The starting design is a nanobody that sits against a short loop of its target and the helices on either side. The target is a putative transposase helix-turn-helix domain-containing protein from Betaproteobacteria. All structures and binding effects here are computed, not measured, and could be mistaken.

Target: MRTLLRIRLNTTPEQKDRLLALQAAFARVCNTLAPIVRESRCWNRVALHHMTYRQLREQFPEIGSQMVCNAIYSVCRASRLVYQHPKSPFNLTRLGERPLPLLRFADSCPVYFDRHTLSLKAGQVSMYTLDGRMRFQLELRAEDEQAFHVQRLREIVLSRQLDGGFELAFWFAEADDRTAAAPPHGADEIPAYLMVEETA

Starting nanobody: EVQLVESGGGLVQPGGSLRLSCAASGFTLSRYAMSWVRQAPGKGLEWVSYIIARLNFINYADSVKGRFTISRDNSKNTLYLQMNSLRAEDTASYYCARFSGSDPDKMVWGQGTLVTVSS

In silico complex, binder last:
Amino acid sequence: MRTLLRIRLNTTPEQKDRLLALQAAFARVCNTLAPIVRESRCWNRVALHHMTYRQLREQFPEIGSQMVCNAIYSVCRASRLVYQHPKSPFNLTRLGERPLPLLRFADSCPVYFDRHTLSLKAGQVSMYTLDGRMRFQLELRAEDEQAFHVQRLREIVLSRQLDGGFELAFWFAEADDRTAAAPPHGADEIPAYLMVEETA
Amino acid sequence: EVQLVESGGGLVQPGGSLRLSCAASGFTLSRYAMSWVRQAPGKGLEWVSYIIARLNFINYADSVKGRFTISRDNSKNTLYLQMNSLRAEDTASYYCARFSGSDPDKMVWGQGTLVTVSS
């Protein structure tokens, strides 16, 4: 069974500019959420959605409703990594009663998608952008196509690589595995796109 | 130790009012997102209201907007829920909750106070 499928996107310069714009817009939503998480000490996805979704829709009318939900997911995921991971220097147990540090998301932050914002049919990806859907024809191996049919898709992540290109990552679990944690997305270290602003 | 203790529930006629209190100890209430949550007999949990004191942020479920008011008194470390224009469907056990992180299991709950709206 497949755990992770990574697909490099072959973008035109115009497509690349559109993905950069999406990435920057997504970061702006995340950076609006981060101080709310800091002051509430809450990164439960359902609760944070109830607290913030209406305000985010009003503040970011240019961003689709499901992408706002995906930004809430992203901030909750980042908050778990920074505030709860045992190896994080900013873990709550190490901070004690001190205020939480503020998370800052760089414009290079990953963009999360779900089945409403990204679909794959007959090897064609159709994905949300600010200026309409963007499409890529992929040449998938048969075993990779099979994963989309028989496994549960946990996460879809658009990331900018070191060479400036874009990659989609598809994270899978077994069809009935409801206990799977969010994918780790690499090492235990705080990723470079997250800056952690300490407070006095 | 961290505790939440609710009080102020009781029997009230439709259209009546009650004020619930939630006394917090072992932590500073204003440093956390706080909530009122209710559970009607035989039903699941329903989030009633949220407050983030340091942001002056307050939100309500649509079912209670305009009738219920969440507030706090930081000097008493106490959260309140003023409930006006009560209806039969407001009958529930009301719980005060403190959020902590992402895990529902790490939320701190009180033992609840019963509100019954009945003729």

Numbering is sequential along each chain, with no antibody scheme. In the nanobody's CDR1, Tyr32 leans on target Arg41, while Ala33 makes a backbone hydrogen bond with target Ser40. CDR2 covers the helical surface: binder Ile52, Leu55 and Phe57 together meet target Ile36, Glu39, Ser40 and Met51, and binder Tyr50 hydrogen-bonds to target His50. CDR3 runs along the target's loop, from Arg41 to Asn44, and reaches its Arg80 and Gln84. Each trial makes one or more swaps in the template, meaning the best design so far.

The first trial is Gly101Asp, in CDR3. Basically, it pushes predicted binding downward. The glycine hydrogen-bonds, backbone to backbone, with target Arg41, Trp43 and Asn44, whereas the aspartate variant cannot be placed reliably on the target. Such a close approach probably leaves little room for a side chain.

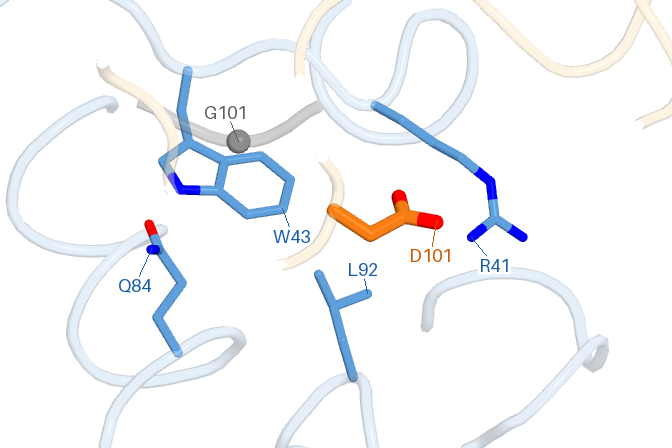
Gly101Asp laid onto the template's pose near target Arg41, Trp43 and Gln84, with the old side chain gray, the new one orange and target residues blue. Dashes in these pictures mark polar contacts in a single prediction; a bond that most other predictions lack is treated as absent in the text.

Next comes Ile52Lys, in CDR2. The complex with this variant is likely far looser than with the template. Isoleucine rests against target Glu39 and Ser40, and with lysine no dependable pose emerges. Pairing with the glutamate might look attractive, but this spot seems to need a compact, nonpolar side chain.

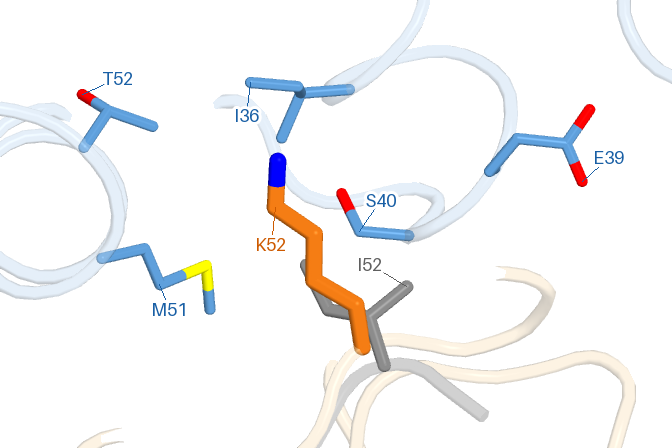
Ile52Lys laid onto the template's pose, among target Ile36, Glu39, Ser40 and Met51.

Ile52Val tests the same position. In terms of predicted binding, it is neither a gain nor a loss. Valine keeps the contacts with target Glu39 and Ser40, suggesting that a smaller branched hydrocarbon does the same job. Elsewhere, binder Phe99 loses target Met51 and binder Ser102 loses its hydrogen bond to target Arg80, at no evident net cost. The template keeps isoleucine.

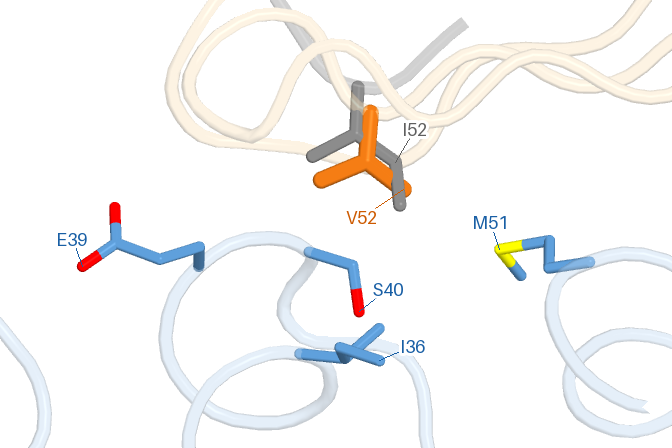
Ile52Val with target Ile36, Glu39, Ser40 and Met51.

With Tyr32Arg+Tyr50Met+Phe99Leu, one swap in each CDR, computed affinity decreases. The original aromatics meet target Arg41 (from position 32), His50 and Met51 (from 50), and Cys42, Ala47 and Met51 (from 99). The variant has no trustworthy pose. Putting arginine beside an arginine, or removing the hydroxyl that bonds to target His50, could hurt, but the trial cannot separate the swaps.

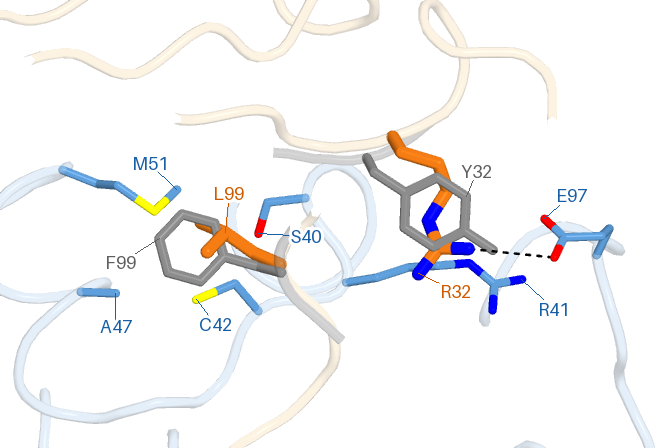
Tyr32Arg and Phe99Leu with target Arg41, Cys42, Ala47 and Met51.

The next trial is Met107Phe, in CDR3. All told, this variant is predicted to bind much more strongly. Methionine has no steady contact with the target, while phenylalanine lies against target Asn44, plausibly because a rigid ring offers the loop a better surface than a flexible chain. Framework Trp47 also gains a hydrogen bond to target His50, although the Phe99 contact with target Met51 and the Ser102 bond to target Arg80 drop out. This becomes the template.

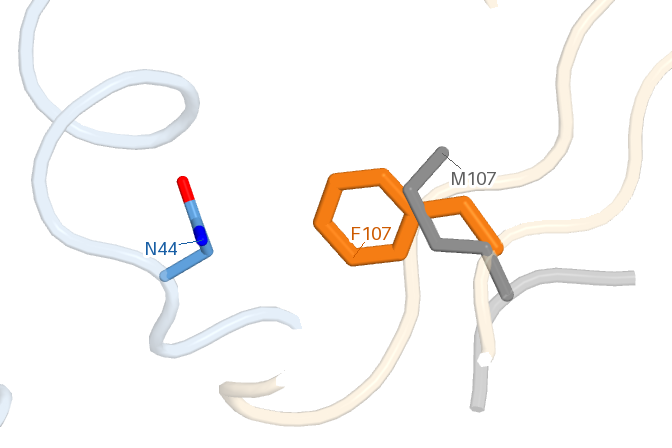
Met107Phe beside target Asn44.

Then comes Phe57Leu+Ser102Ala+Lys106Glu. Put simply, the set should make the modelled binder stick more tightly. In CDR2, Leu57 only grazes target Ile36, Met51 and Gln55, where phenylalanine sat against Met51. In CDR3, Ala102 keeps the backbone bond to target Asn44 but gives up serine's contacts with Trp43, Arg80 and Gln84.

Glu106 now hydrogen-bonds to that Gln84, where lysine had no steady partner, and binder Asp103 gains a salt bridge with target Arg80. A more acidic CDR3 may suit this arginine-bearing patch, though no swap can be credited alone. All three pass into the template.

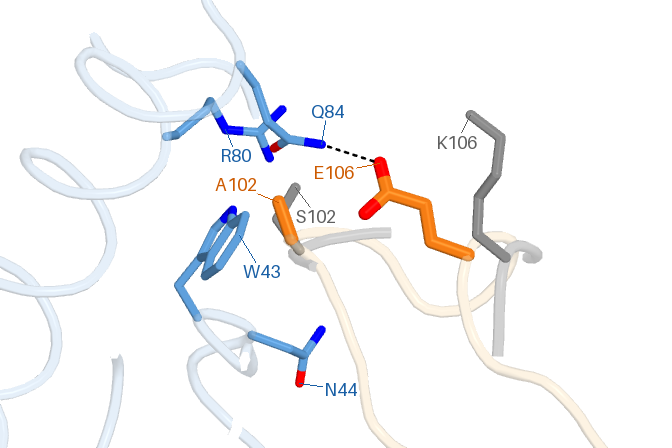
Ser102Ala and Lys106Glu with target Trp43, Asn44, Arg80 and Gln84.

Phe27His+Ala33Asn+Phe107His alters CDR1 and CDR3. Basically, it pushes predicted binding sharply downward. In the template, Phe27 just brushes target Glu97, Ala33 fits against target Ser40 and Met51, and Phe107 covers target Asn44. With these polar replacements, no convincing placement is found. Crowding at 33 and loss of the phenyl ring at 107 are both plausible causes.

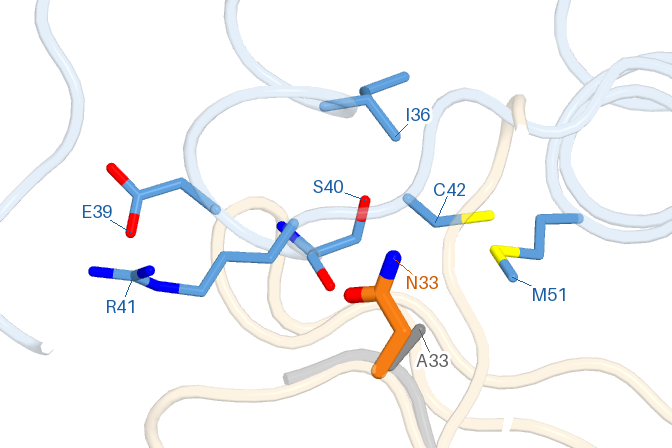
Ala33Asn laid onto the template's pose, near target Ser40, Arg41 and Met51.

The complex bearing Ala33Thr+Asn59Trp+Gly101Tyr is likely far looser than the template's. Binder Asn59 has no steady contact in this template, but Ala33 and Gly101 both bond to the target's backbone, at Ser40 and along the adjoining loop. The variant's pose is unresolved. Added bulk where the main chains meet is a reasonable suspect, although the tryptophan cannot be cleared.

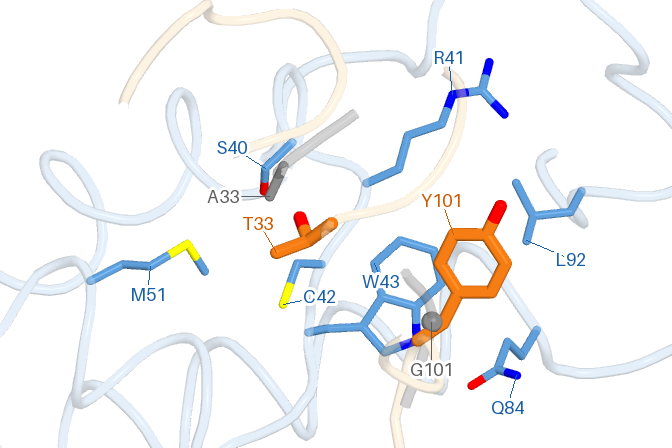
Ala33Thr and Gly101Tyr with target Ser40, Arg41, Trp43 and Met51.

In terms of predicted binding, Leu55Trp+Ser100Trp+Asp103Glu is a large step backward. In CDR2, Trp55 keeps leucine's contacts with target Ile36 and Glu39 and adds Pro35. In CDR3, Trp100 presses on target Arg41 and Thr93, where serine only skimmed Arg41 and Cys42, and Glu103 preserves the salt bridge with target Arg80. Binder Phe99 gains target Cys42, while binder Ile52 loses Glu39. These contacts do not explain so large a drop; touching more of the target need not mean fitting it better.

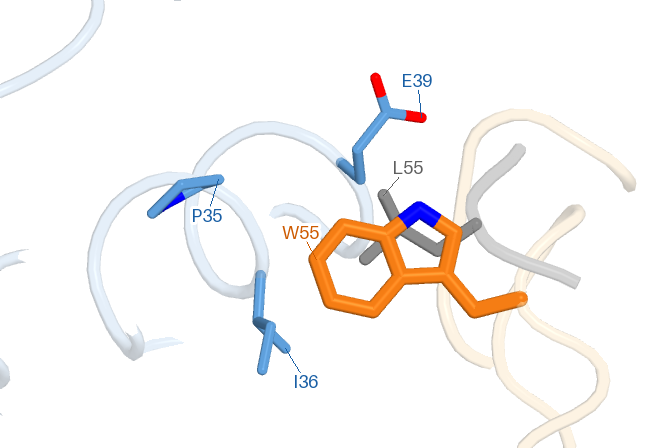
Leu55Trp with target Pro35, Ile36 and Glu39.

Following Gly26Met+Leu55Tyr+Leu57Val, computed affinity decreases steeply. In CDR1, Met26 loses glycine's faint contact with target Glu97. In CDR2, Tyr55 retains target Glu39 but not Ile36, and the shorter Val57 no longer reaches Ile36, Met51 or Gln55. Target Glu39 also loses its contact with binder Ile52 and a salt bridge with binder Arg54. CDR2 appears to loosen its hold on the helices, though the blame cannot be apportioned.

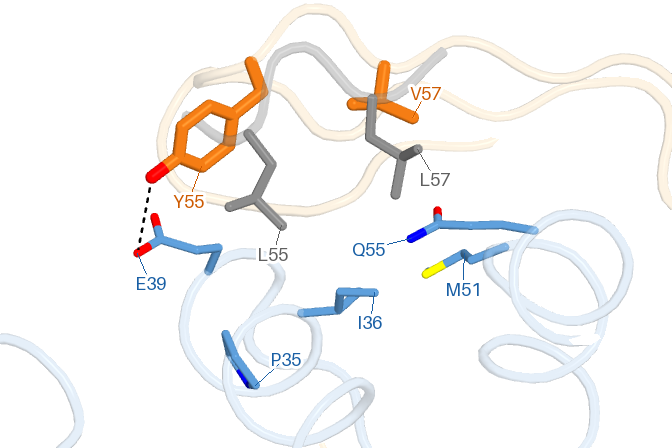
Leu55Tyr and Leu57Val with target Ile36, Glu39, Met51 and Gln55.

All told, the Phe27Leu+Thr28Ser+Asp103Tyr variant is expected to bind more weakly. Both CDR1 positions lose their marginal contact with target Glu97. Tyr103 lies against target Arg80, as binder Ala102 now does too, but a neutral ring cannot make aspartate's salt bridge. The bridge from binder Arg54 to target Glu39 also disappears. Lost charge pairing is a likely contributor, though it is not tested alone.

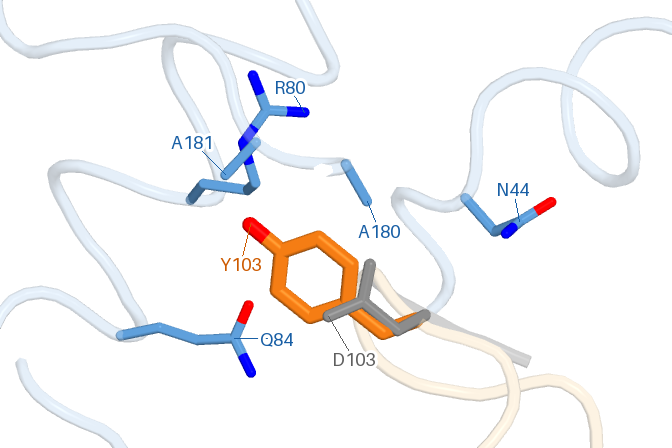
Asp103Tyr with target Asn44, Arg80 and Gln84.

Gly101Thr returns to the middle of CDR3. Put simply, it is predicted to make the binder stick far less tightly. Glycine's backbone bonds with target Arg41, Trp43 and Asn44 give way to a complex that cannot be modelled with confidence. Since a neutral side chain fares poorly here as well as an acidic one, the trouble is probably space or backbone shape more than charge.

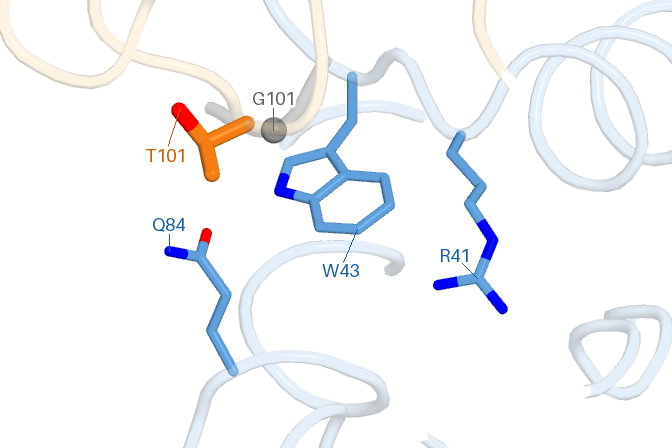
Gly101Thr laid onto the template's pose, near target Arg41, Trp43 and Gln84.

Phe99Tyr adds a hydroxyl near the start of CDR3. Basically, it leaves predicted binding where it was. Phenylalanine lies against target Ala47 and Met51, and tyrosine keeps both while also reaching Cys42. The hydroxyl seems to be tolerated but shows no hydrogen bond to the target. The template is unchanged.

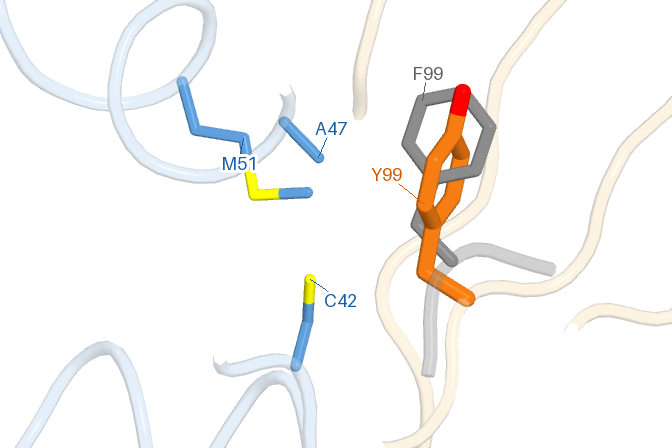
Phe99Tyr with target Cys42, Ala47 and Met51.

The complex bearing Phe99Gly is likely much looser than the template's. The contacts with target Ala47 and Met51 go, leaving only a glancing approach to Arg41 and Cys42. Removing the side chain presumably leaves a gap against this nonpolar patch and may make CDR3 floppier.

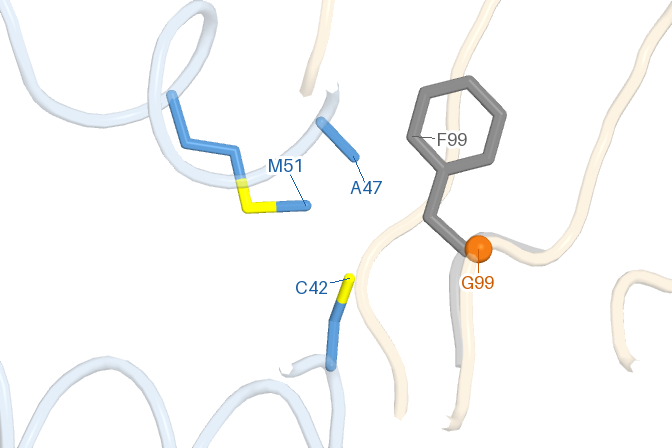
Phe99Gly with target Cys42, Ala47 and Met51.

Phe99Leu now appears on its own. In terms of predicted binding, it is an improvement over the template. Leucine settles against target Cys42 in place of the ring's contacts with Ala47 and Met51. The contacts alone do not explain the gain, but the series suggests that the site needs hydrophobic bulk and that a branched chain fits better than a ring. This also points toward the tyrosine swaps as the trouble in Tyr32Arg+Tyr50Met+Phe99Leu, though that trial used an earlier template. Leucine is kept.

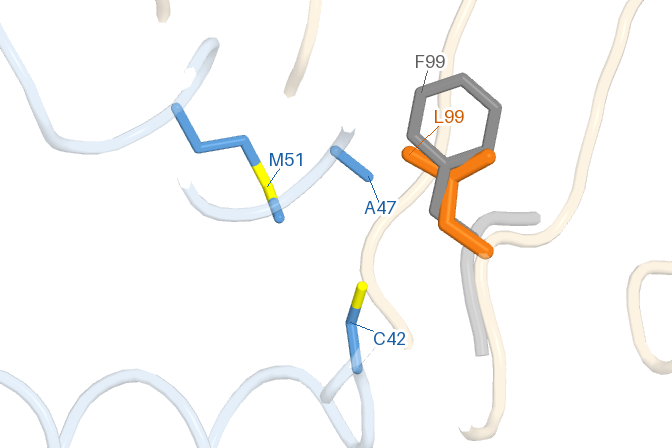
Phe99Leu with target Cys42, Ala47 and Met51.

The best design overall carries Phe57Leu+Phe99Leu+Ser102Ala+Lys106Glu+Met107Phe. It is predicted to bind far better than the start, with a confidently modelled interface.

Final nanobody: EVQLVESGGGLVQPGGSLRLSCAASGFTLSRYAMSWVRQAPGKGLEWVSYIIARLNLINYADSVKGRFTISRDNSKNTLYLQMNSLRAEDTASYYCARLSGADPDEFVWGQGTLVTVSS

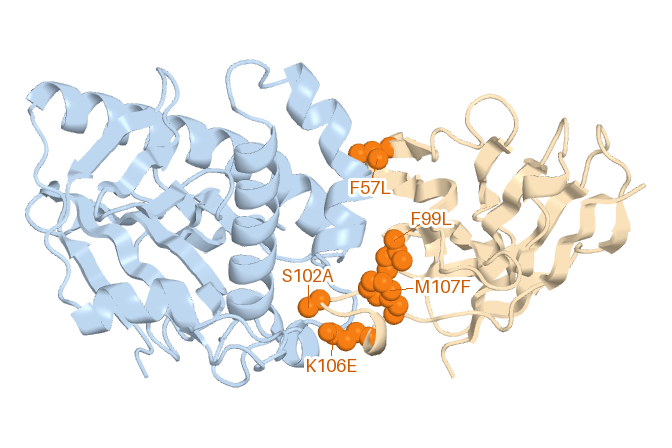
The whole final complex, with the target pale blue, the binder pale orange and side chains that differ from the start as orange spheres.

For this target, the predictions favor a binder whose backbone lies close along the stretch from Ser40 to Asn44. That means glycine at binder position 101 and, on less direct evidence, alanine at 33. Nearby, they favor leucine at 99 against target Cys42 and phenylalanine at 107 against target Asn44.

Over the helices, they favor isoleucine or valine at 52. Leu55 against target Ile36 and Glu39, and Tyr50 against target His50 and Met51, look worth keeping, as does Tyr32 on target Arg41, though each was changed only in combination. The same caution applies to the acidic pair, Asp103 facing target Arg80 and Glu106 facing target Gln84.

The predictions argue against a side chain at 101, lysine at 52 and an empty position 99. More tentatively, they discourage extra bulk at 33, large aromatics at 55 or 100, and giving up the negative charge at 103.